The surface covered by the starting binder, an 89-residue helical minibinder, lay on a DUF4325 domain-containing protein from Cyclobacteriaceae. It ran from a hydrophobic loop, across a threonine-rich helix tip, to a neighbouring helix bearing a lysine and a tryptophan. All structures and binding outcomes here were computed, not measured.

Target: MIQLTEILGKPIAILHSDGLKVYDAIMEELVTNGTVELNFEGVSTCTTAFLNASLGKVLINSPKSTDLIQILNADNSTLEKIQWVKQNALDQARREAREESLREYLENA

Starting binder: MSEELRRRLEEEYREQLRESGDLWPLEQVRAAREALRRGLDRYSGVEDEEEAELVYLAIVAAIDEILFAGGNLEEILAEKIEEQLKEVR

Modelled complex:
């Protein structure tokens, strides 16, 4: 389980750079344990900038991780932002996969 | 506010727009840019590093809220500044 306030050392998840720290922690947990619980307990402010750099980046790089990441103790405002970030990240991952397939097709045509 | 924090703030704003800029309504992007400008202007003279860091965080949070949900620029910026400064006390 990843306790965000412990990883960040503060009750806020605002900065893109803070998101990158959490991204690294999520990736390590996925490698080590195969699943991860992301615990928002004690987080008073959460931004889309933070979420894009953490959860969003994980999902762009590894879309199948969607079912391996559980969100704990997030309030409704944070959950709304999380859902928005997840949808956009998954849409981007699908676009990138399609573009790569098209590029390979054109190169072999 | 230190030159380092100003650079970090501008970089955070640029990064946020680079990743999600096309997803935001244009009116909210304009309001967020104005929030950045007003925050930098109003708090440019803050020399205490701990206070300057809180102001920086408040401006980033205000920008995010304006981008995500819209709303009144003056109210949101003031609320975020007040919230961050109160957490020090």
């Amino acid at each position: 389980m990843i306790q965000l306030t412990e990883i960040l050392g503060k009750p806020i998840a605002i900065l893109h750079s803070d998101g990158l720290k959490v991204y690294d922690a999520i990736m390590e947990e996925l490698v080590t344990n195969g699943t991860v619980e992301l615990n928002f307990e004690g987080v008073s402010t959460c931004t889309t900038a933070f979420l894009n750099a953490s959860l969003g980046k994980v999902l762009i790089n590894s879309p199948k991780s969607t079912d391996l990441i559980q969100i704990l103790n997030a309030d409704n405002s944070t959950l709304e932002k999380i859902q928005w970030v997840k949808q956009n990240a998954l849409d981007q991952a699908r676009r990138e996969a399609r573009e790569e397939s098209l590029r390979e097709y054109l190169e072999n045509a | 506010m230190s030159e380092e924090l100003r650079r970090r703030l501008e970089e955070e704003y640029r990064e946020q727009l680079r990743e999600s800029g096309d997803l935001w309504p244009l009116e909210q992007v304009r309001a967020a840019r104005e929030a950045l400008r007003r925050g930098l202007d109003r708090y440019s003279g803050v020399e205490d590093e701990e206070e300057a860091e809180l102001v920086y965080l408040a401006i980033v949070a205000a920008i995010d809220e304006i981008l995500f949900a819209g709303g009144n620029l003056e109210e949101i910026l003031a609320e975020k500044i007040e919230e961050q400064l109160k957490e020090v006390r």

The binder's third helix set Tyr56, Leu57 and Val60 against the target's Ile14/Leu15 loop. Its Asp64 hydrogen-bonded to target Thr48 and formed a salt bridge with Lys81, while its Phe68 rested among target Thr48, Glu80, Lys81 and Trp84. The first helix reached target His16. Each trial altered the current lead, the best design so far, and was judged against it.

The first trial, Val60Glu + Asp64Ala, moved predicted binding sharply downward. No reliable pose emerged. The pair put a charge against the target's hydrophobic loop and removed the carboxylate that held Thr48 and Lys81, so either swap could have been responsible.

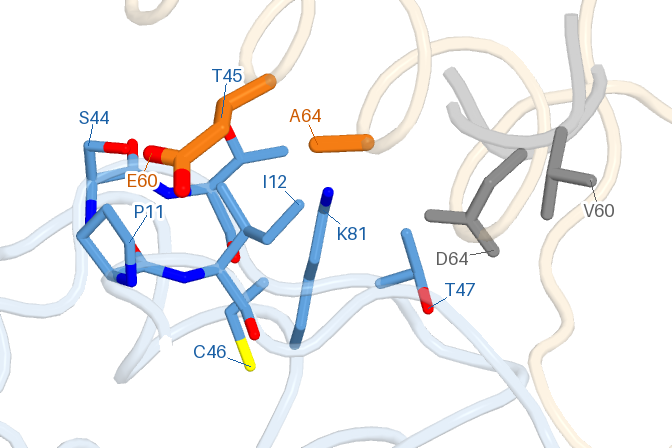
Val60Glu + Asp64Ala laid on the earlier pose near target Ile12, Thr47 and Lys81, with old side chains gray, new ones orange and target residues blue. Dashes in these pictures mark polar contacts in a single prediction; the description keeps to bonds found in a majority of the models.

After Tyr56Glu, the modelled binder held on far more loosely than the current lead. The tyrosine had lain against target Leu15, and the variant could not be placed with confidence. A carboxylate presumably made a poor neighbour for leucine.

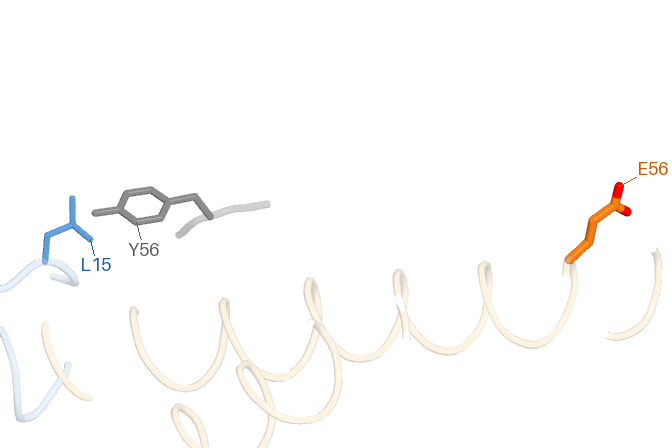
Tyr56Glu laid on the earlier pose beside target Leu15.

Leu57Phe + Phe68Trp was expected to weaken binding greatly, and left the pose uncertain. Both swaps enlarged hydrophobic side chains, one at target Ile14 and Leu15, the other beside Trp84. Crowding at either site was a possible cause.

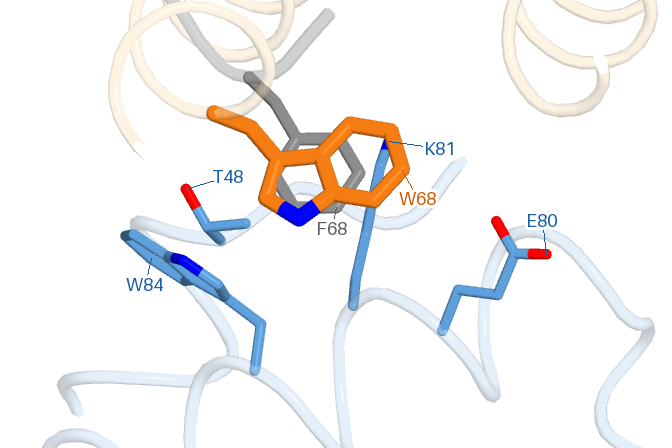
Phe68Trp with target Thr48, Glu80, Lys81 and Trp84.

Tyr56Phe left predicted affinity about level. The ring still leaned on target Leu15, suggesting that the tyrosine hydroxyl had added little. Like every tie, it was not carried forward.

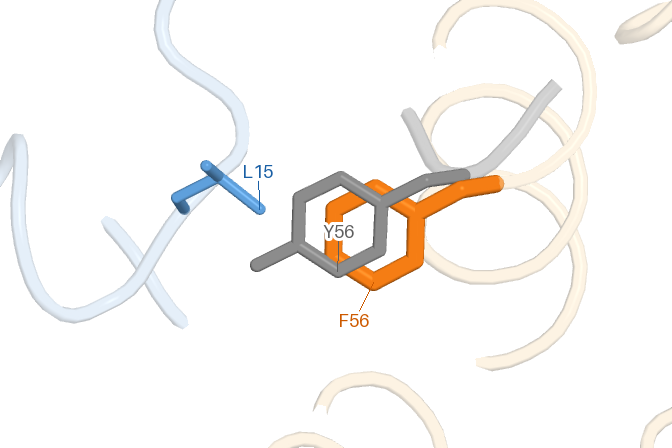
Tyr56Phe beside target Leu15.

With Glu12Gln + Ala61Pro in place, the model engaged the target far worse and found no trustworthy pose. Binder Glu12 had hydrogen-bonded to the backbone of target His16, while Ala61 only grazed Ile14, Thr45 and Thr47. Proline lacks the amide hydrogen a helix needs and may have distorted the third helix, though it was not tested alone.

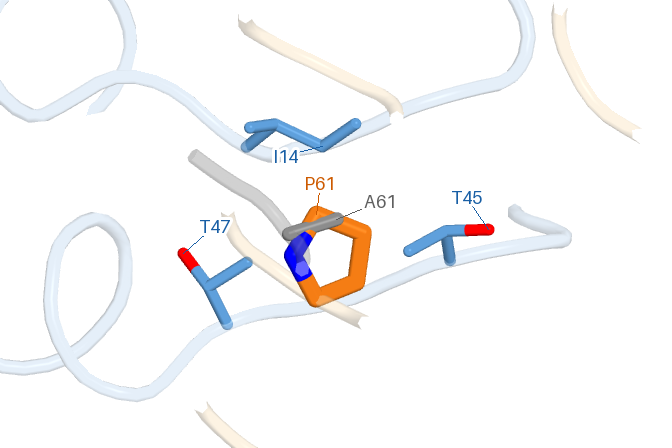
Ala61Pro laid on the earlier pose near target Ile14, Thr45 and Thr47.

Predicted affinity was essentially unaltered by Leu23Lys. The leucine had touched target Trp84 and Asn88; the lysine kept only Asn88 and came near the like charge of Arg95. A new contact between binder Glu19 and target Asn52 may have compensated.

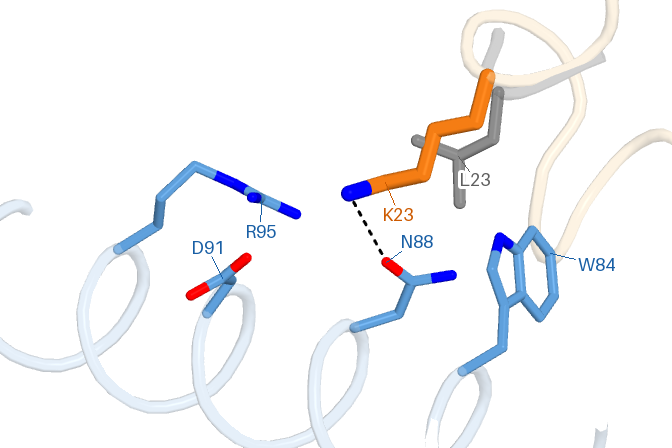
Leu23Lys with target Trp84, Asn88, Asp91 and Arg95.

Under Leu23Phe + Val60Arg, modelled binding fell steeply. No dependable pose remained. Position 23 had just tolerated lysine, so suspicion fell on the long, charged arginine facing target Ile14 and Leu15, although the larger ring beside Trp84 could not be excluded.

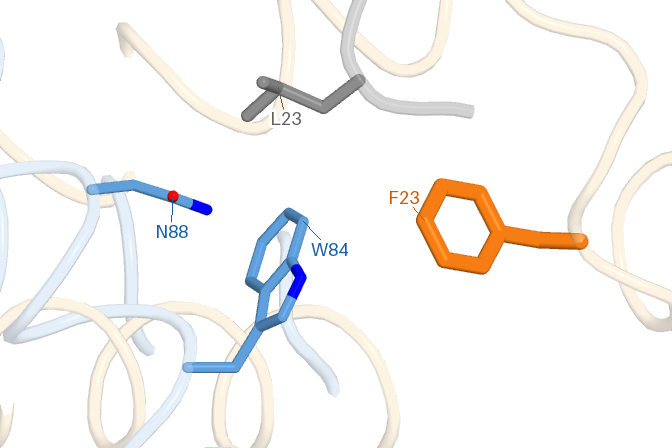
Leu23Phe laid on the earlier pose near target Trp84 and Asn88.

After Glu12Leu, the predicted grip was looser than the current lead's. Glutamate had touched target Leu15 and His16 and accepted a hydrogen bond from the His16 backbone. Leucine's side chain cannot form that bond, and it made no lasting target contact.

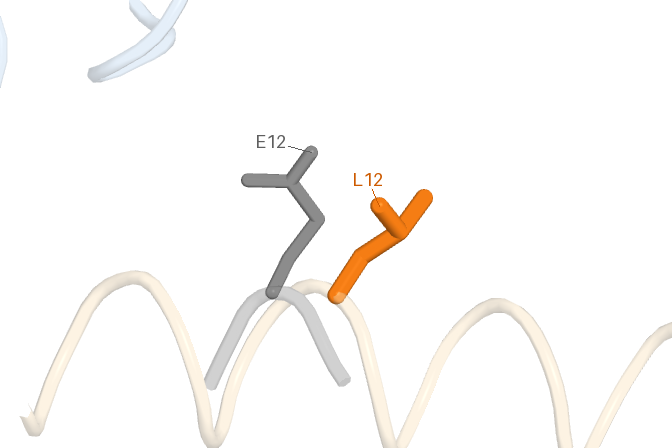
Glu12Leu, with the old binder laid on the new pose and no target residue near enough to draw.

Phe68Lys was expected to weaken binding severely, and its pose was unresolved. Lysine might have paired with target Glu80, but it also brought positive charge toward Lys81 and removed the ring that had met Trp84.

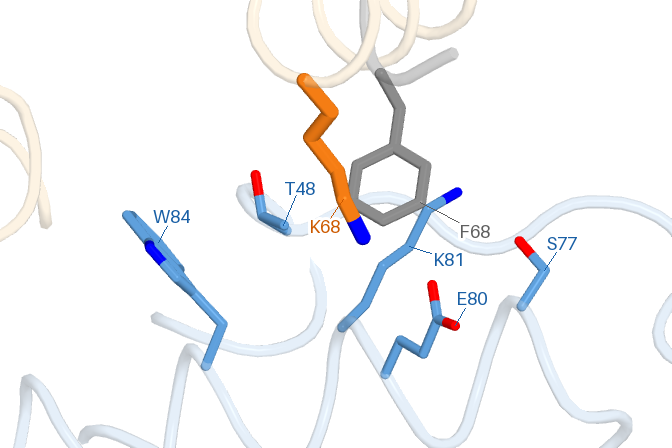
Phe68Lys among target Thr48, Ser77, Glu80, Lys81 and Trp84.

Phe68Met gave a large predicted loss of affinity. Again no convincing pose was found. Because methionine is hydrophobic and uncharged, the site around target Trp84 seemed to need the flat, rigid shape of phenylalanine as well as its greasiness.

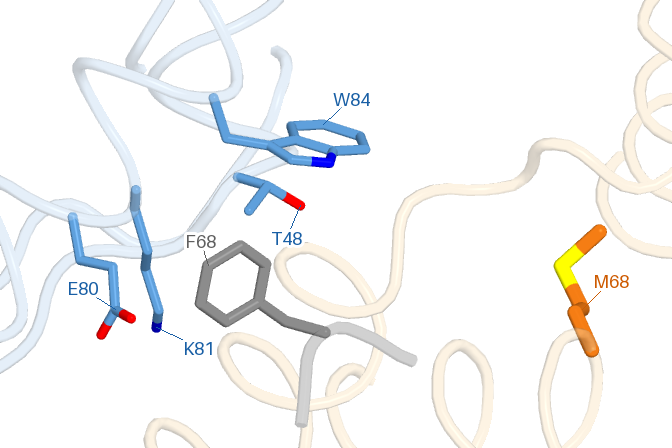
Phe68Met laid on the earlier pose among target Thr48, Glu80, Lys81 and Trp84.

With Asp22Trp + Pro25Ser in place, the target was engaged far better in the model, and this became the current lead. Neither old residue had made steady target contact. Trp22 now nestled among target Asn52, Asn88, Arg95, Arg98 and Glu99, its backbone hydrogen-bonding to Arg98, while Ser25 merely brushed Arg98. Binder Arg18, Glu19 and Ser20 gained contacts with target Leu106, Asn52 and Ala49, respectively, though Asp64 lost its bond to the Ala49 backbone.

A broad indole can lie against the hydrocarbon stems of long polar side chains, which plausibly helped recruit the target's C-terminal helix. Removing proline may also have freed the loop, so the credit belonged to the pair.

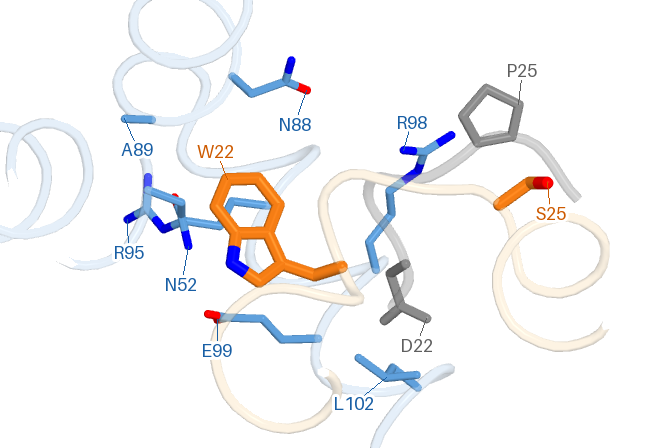
Asp22Trp + Pro25Ser, with the old binder laid on the new pose, near target Asn52, Asn88, Arg95, Arg98 and Glu99.

Predicted affinity was about unchanged by Glu19Asp. The backbone hydrogen bond to target Asn52 survived, and the shorter acid gained a salt bridge with Lys57. Water competes for such charges, perhaps explaining why it brought no clear benefit.

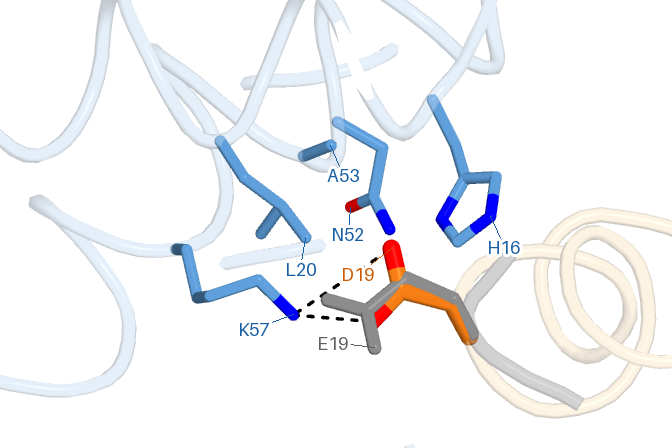
Glu19Asp with target His16, Asn52, Ala53 and Lys57.

Ile76Gly moved modelled binding upward and was carried into the current lead. Neither residue at this loop position held any steady contact with the target. Elsewhere, binder Arg30 met target Tyr105, Glu87 hydrogen-bonded to Ser44 and Val88 touched Ile12, while Tyr56 slipped from Leu15. Glycine's flexibility may have let the fourth helix settle differently, but that explanation was indirect.

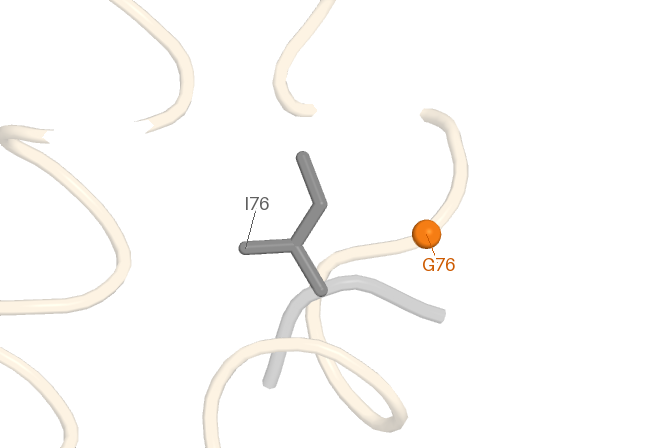
Ile76Gly, with the old binder laid on the new pose and no target residue near enough to draw.

After Val60Pro + Phe68Asn, the binder was predicted to hold far more loosely. Pro60 still touched target Ile14, but risked bending its helix. Asn68 hydrogen-bonded to target Thr48 and gave up the ring's contacts with Glu80, Lys81 and Trp84. Binder Arg14 also released target Leu106, and new bonds from binder Glu12 did not make up the difference.

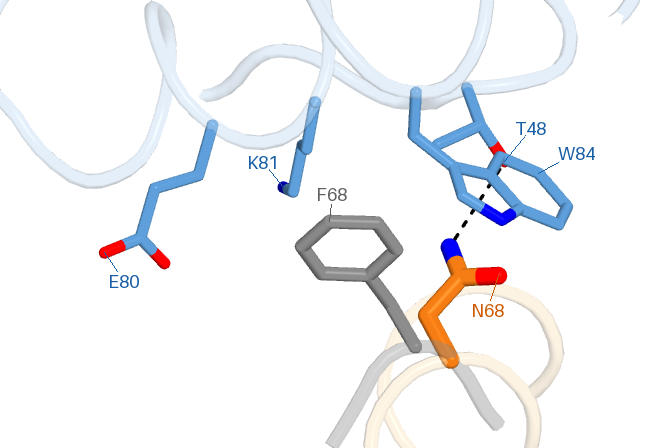
Phe68Asn with target Thr48, Glu80, Lys81 and Trp84.

Glu12Gln + Arg14Gln was expected to leave binding much as it was. Binder position 12 now only skimmed the target with either residue. Gln14 lost arginine's hydrogen bond to the target Leu106 backbone, and binder Arg33 let go of Tyr105, while Tyr56 regained Leu15. These outlying bonds appeared dispensable.

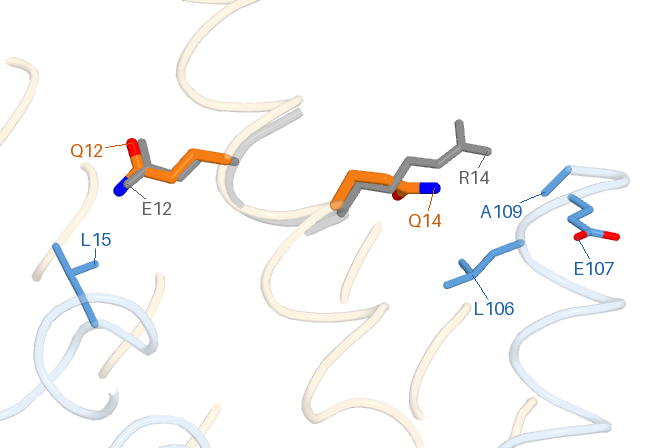
Glu12Gln + Arg14Gln near target Leu15, Leu106, Glu107 and Ala109.

Arg30Ile + Leu57Val came out even in predicted affinity. Ile30 still lay on target Tyr105, and the smaller Val57 still reached Ile14 and Leu15, so hydrocarbon contact apparently sufficed at both. Nearby changes seemed to balance, with binder Leu17 gaining target Leu106 and Leu26 losing Ser101 and Leu102.

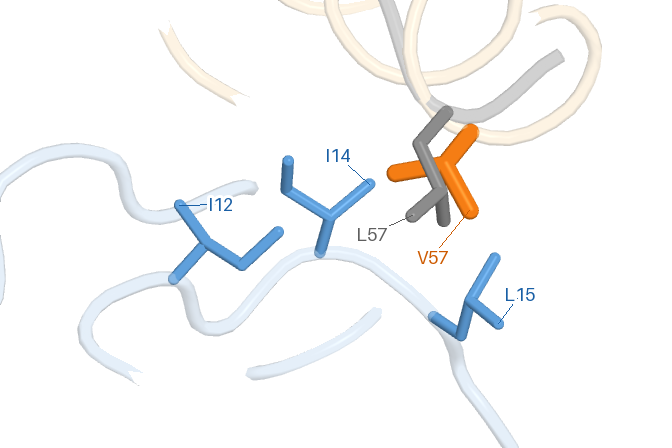
Leu57Val beside target Ile12, Ile14 and Leu15.

With Tyr56Arg in place, the model engaged the target about as well as with the current lead. The tyrosine had by now only a faint contact with target Leu15, and arginine lay against it. Unlike glutamate, arginine may have offered enough hydrocarbon while holding its charge clear, although the two were tested in different leads.

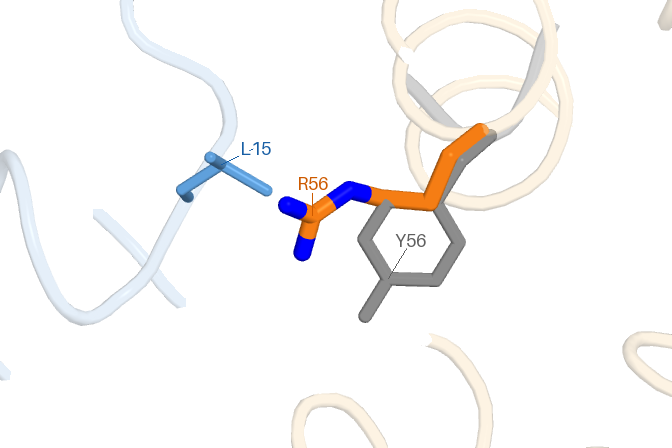
Tyr56Arg beside target Leu15.

Predicted affinity was badly compromised by Asp64Ser + Phe68Ala. Ser64 kept contact with target Thr47 but lost the Thr48 hydrogen bonds and the Lys81 salt bridge. Ala68 scarcely reached Lys81, and binder Trp24 came away from target Thr48 and Trp84. Shrinking both side chains probably hollowed out the centre of the interface.

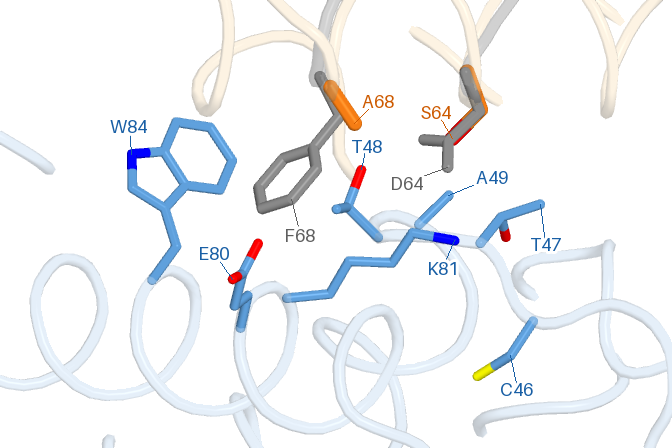
Asp64Ser + Phe68Ala with target Thr47, Thr48, Glu80, Lys81 and Trp84.

Val88Tyr moved modelled binding neither clearly up nor down. Valine had touched target Ile12, and the larger ring added Ile14. This edge evidently had room for bulk without rewarding it.

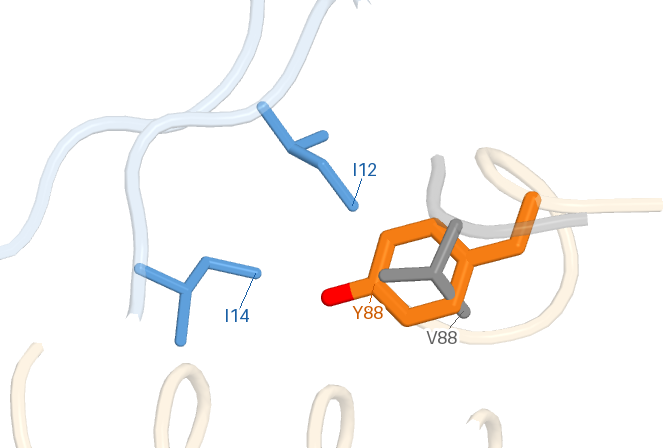
Val88Tyr beside target Ile12 and Ile14.

The best design overall carried Asp22Trp + Pro25Ser + Ile76Gly. It was predicted to bind far better than the start, with a confidently modelled interface.

Final binder: MSEELRRRLEEEYREQLRESGWLWSLEQVRAAREALRRGLDRYSGVEDEEEAELVYLAIVAAIDEILFAGGNLEEGLAEKIEEQLKEVR

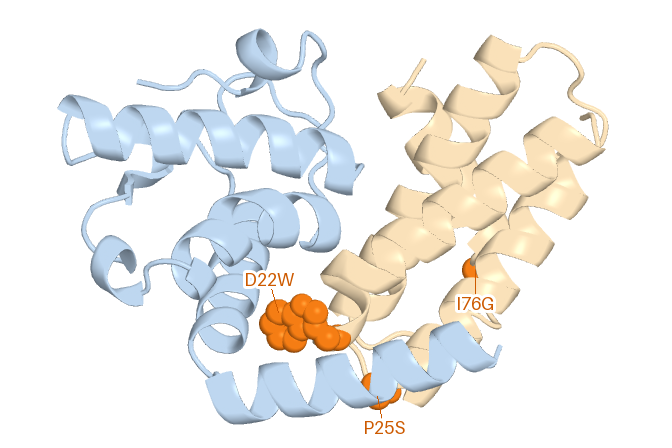
The final complex, with the target pale blue, the binder pale orange and side chains changed from the start as orange spheres.

For this target, the predictions favored phenylalanine at binder position 68, against target Glu80, Lys81 and Trp84; even methionine fell far short. They favored keeping Asp64 for target Thr48 and Lys81, and a small hydrophobic residue at 60 for Ile14, although both positions were only changed in pairs. The largest gain came with Trp22 and Ser25 together, reaching the target's C-terminal helix around Arg95 and Arg98, and glycine in the loop at 76 helped without steady contact of its own.

Binder positions 14, 19, 23, 30, 56, 57 and 88 tolerated some substitutions, and an added salt bridge or rim contact did not ensure a predicted gain. The results argued against glutamate at 56, leucine at 12 and loss of the ring at 68. Less certainly, since those swaps came paired, they warned against charge at 60, extra bulk at 57 or 68, and proline in the third helix.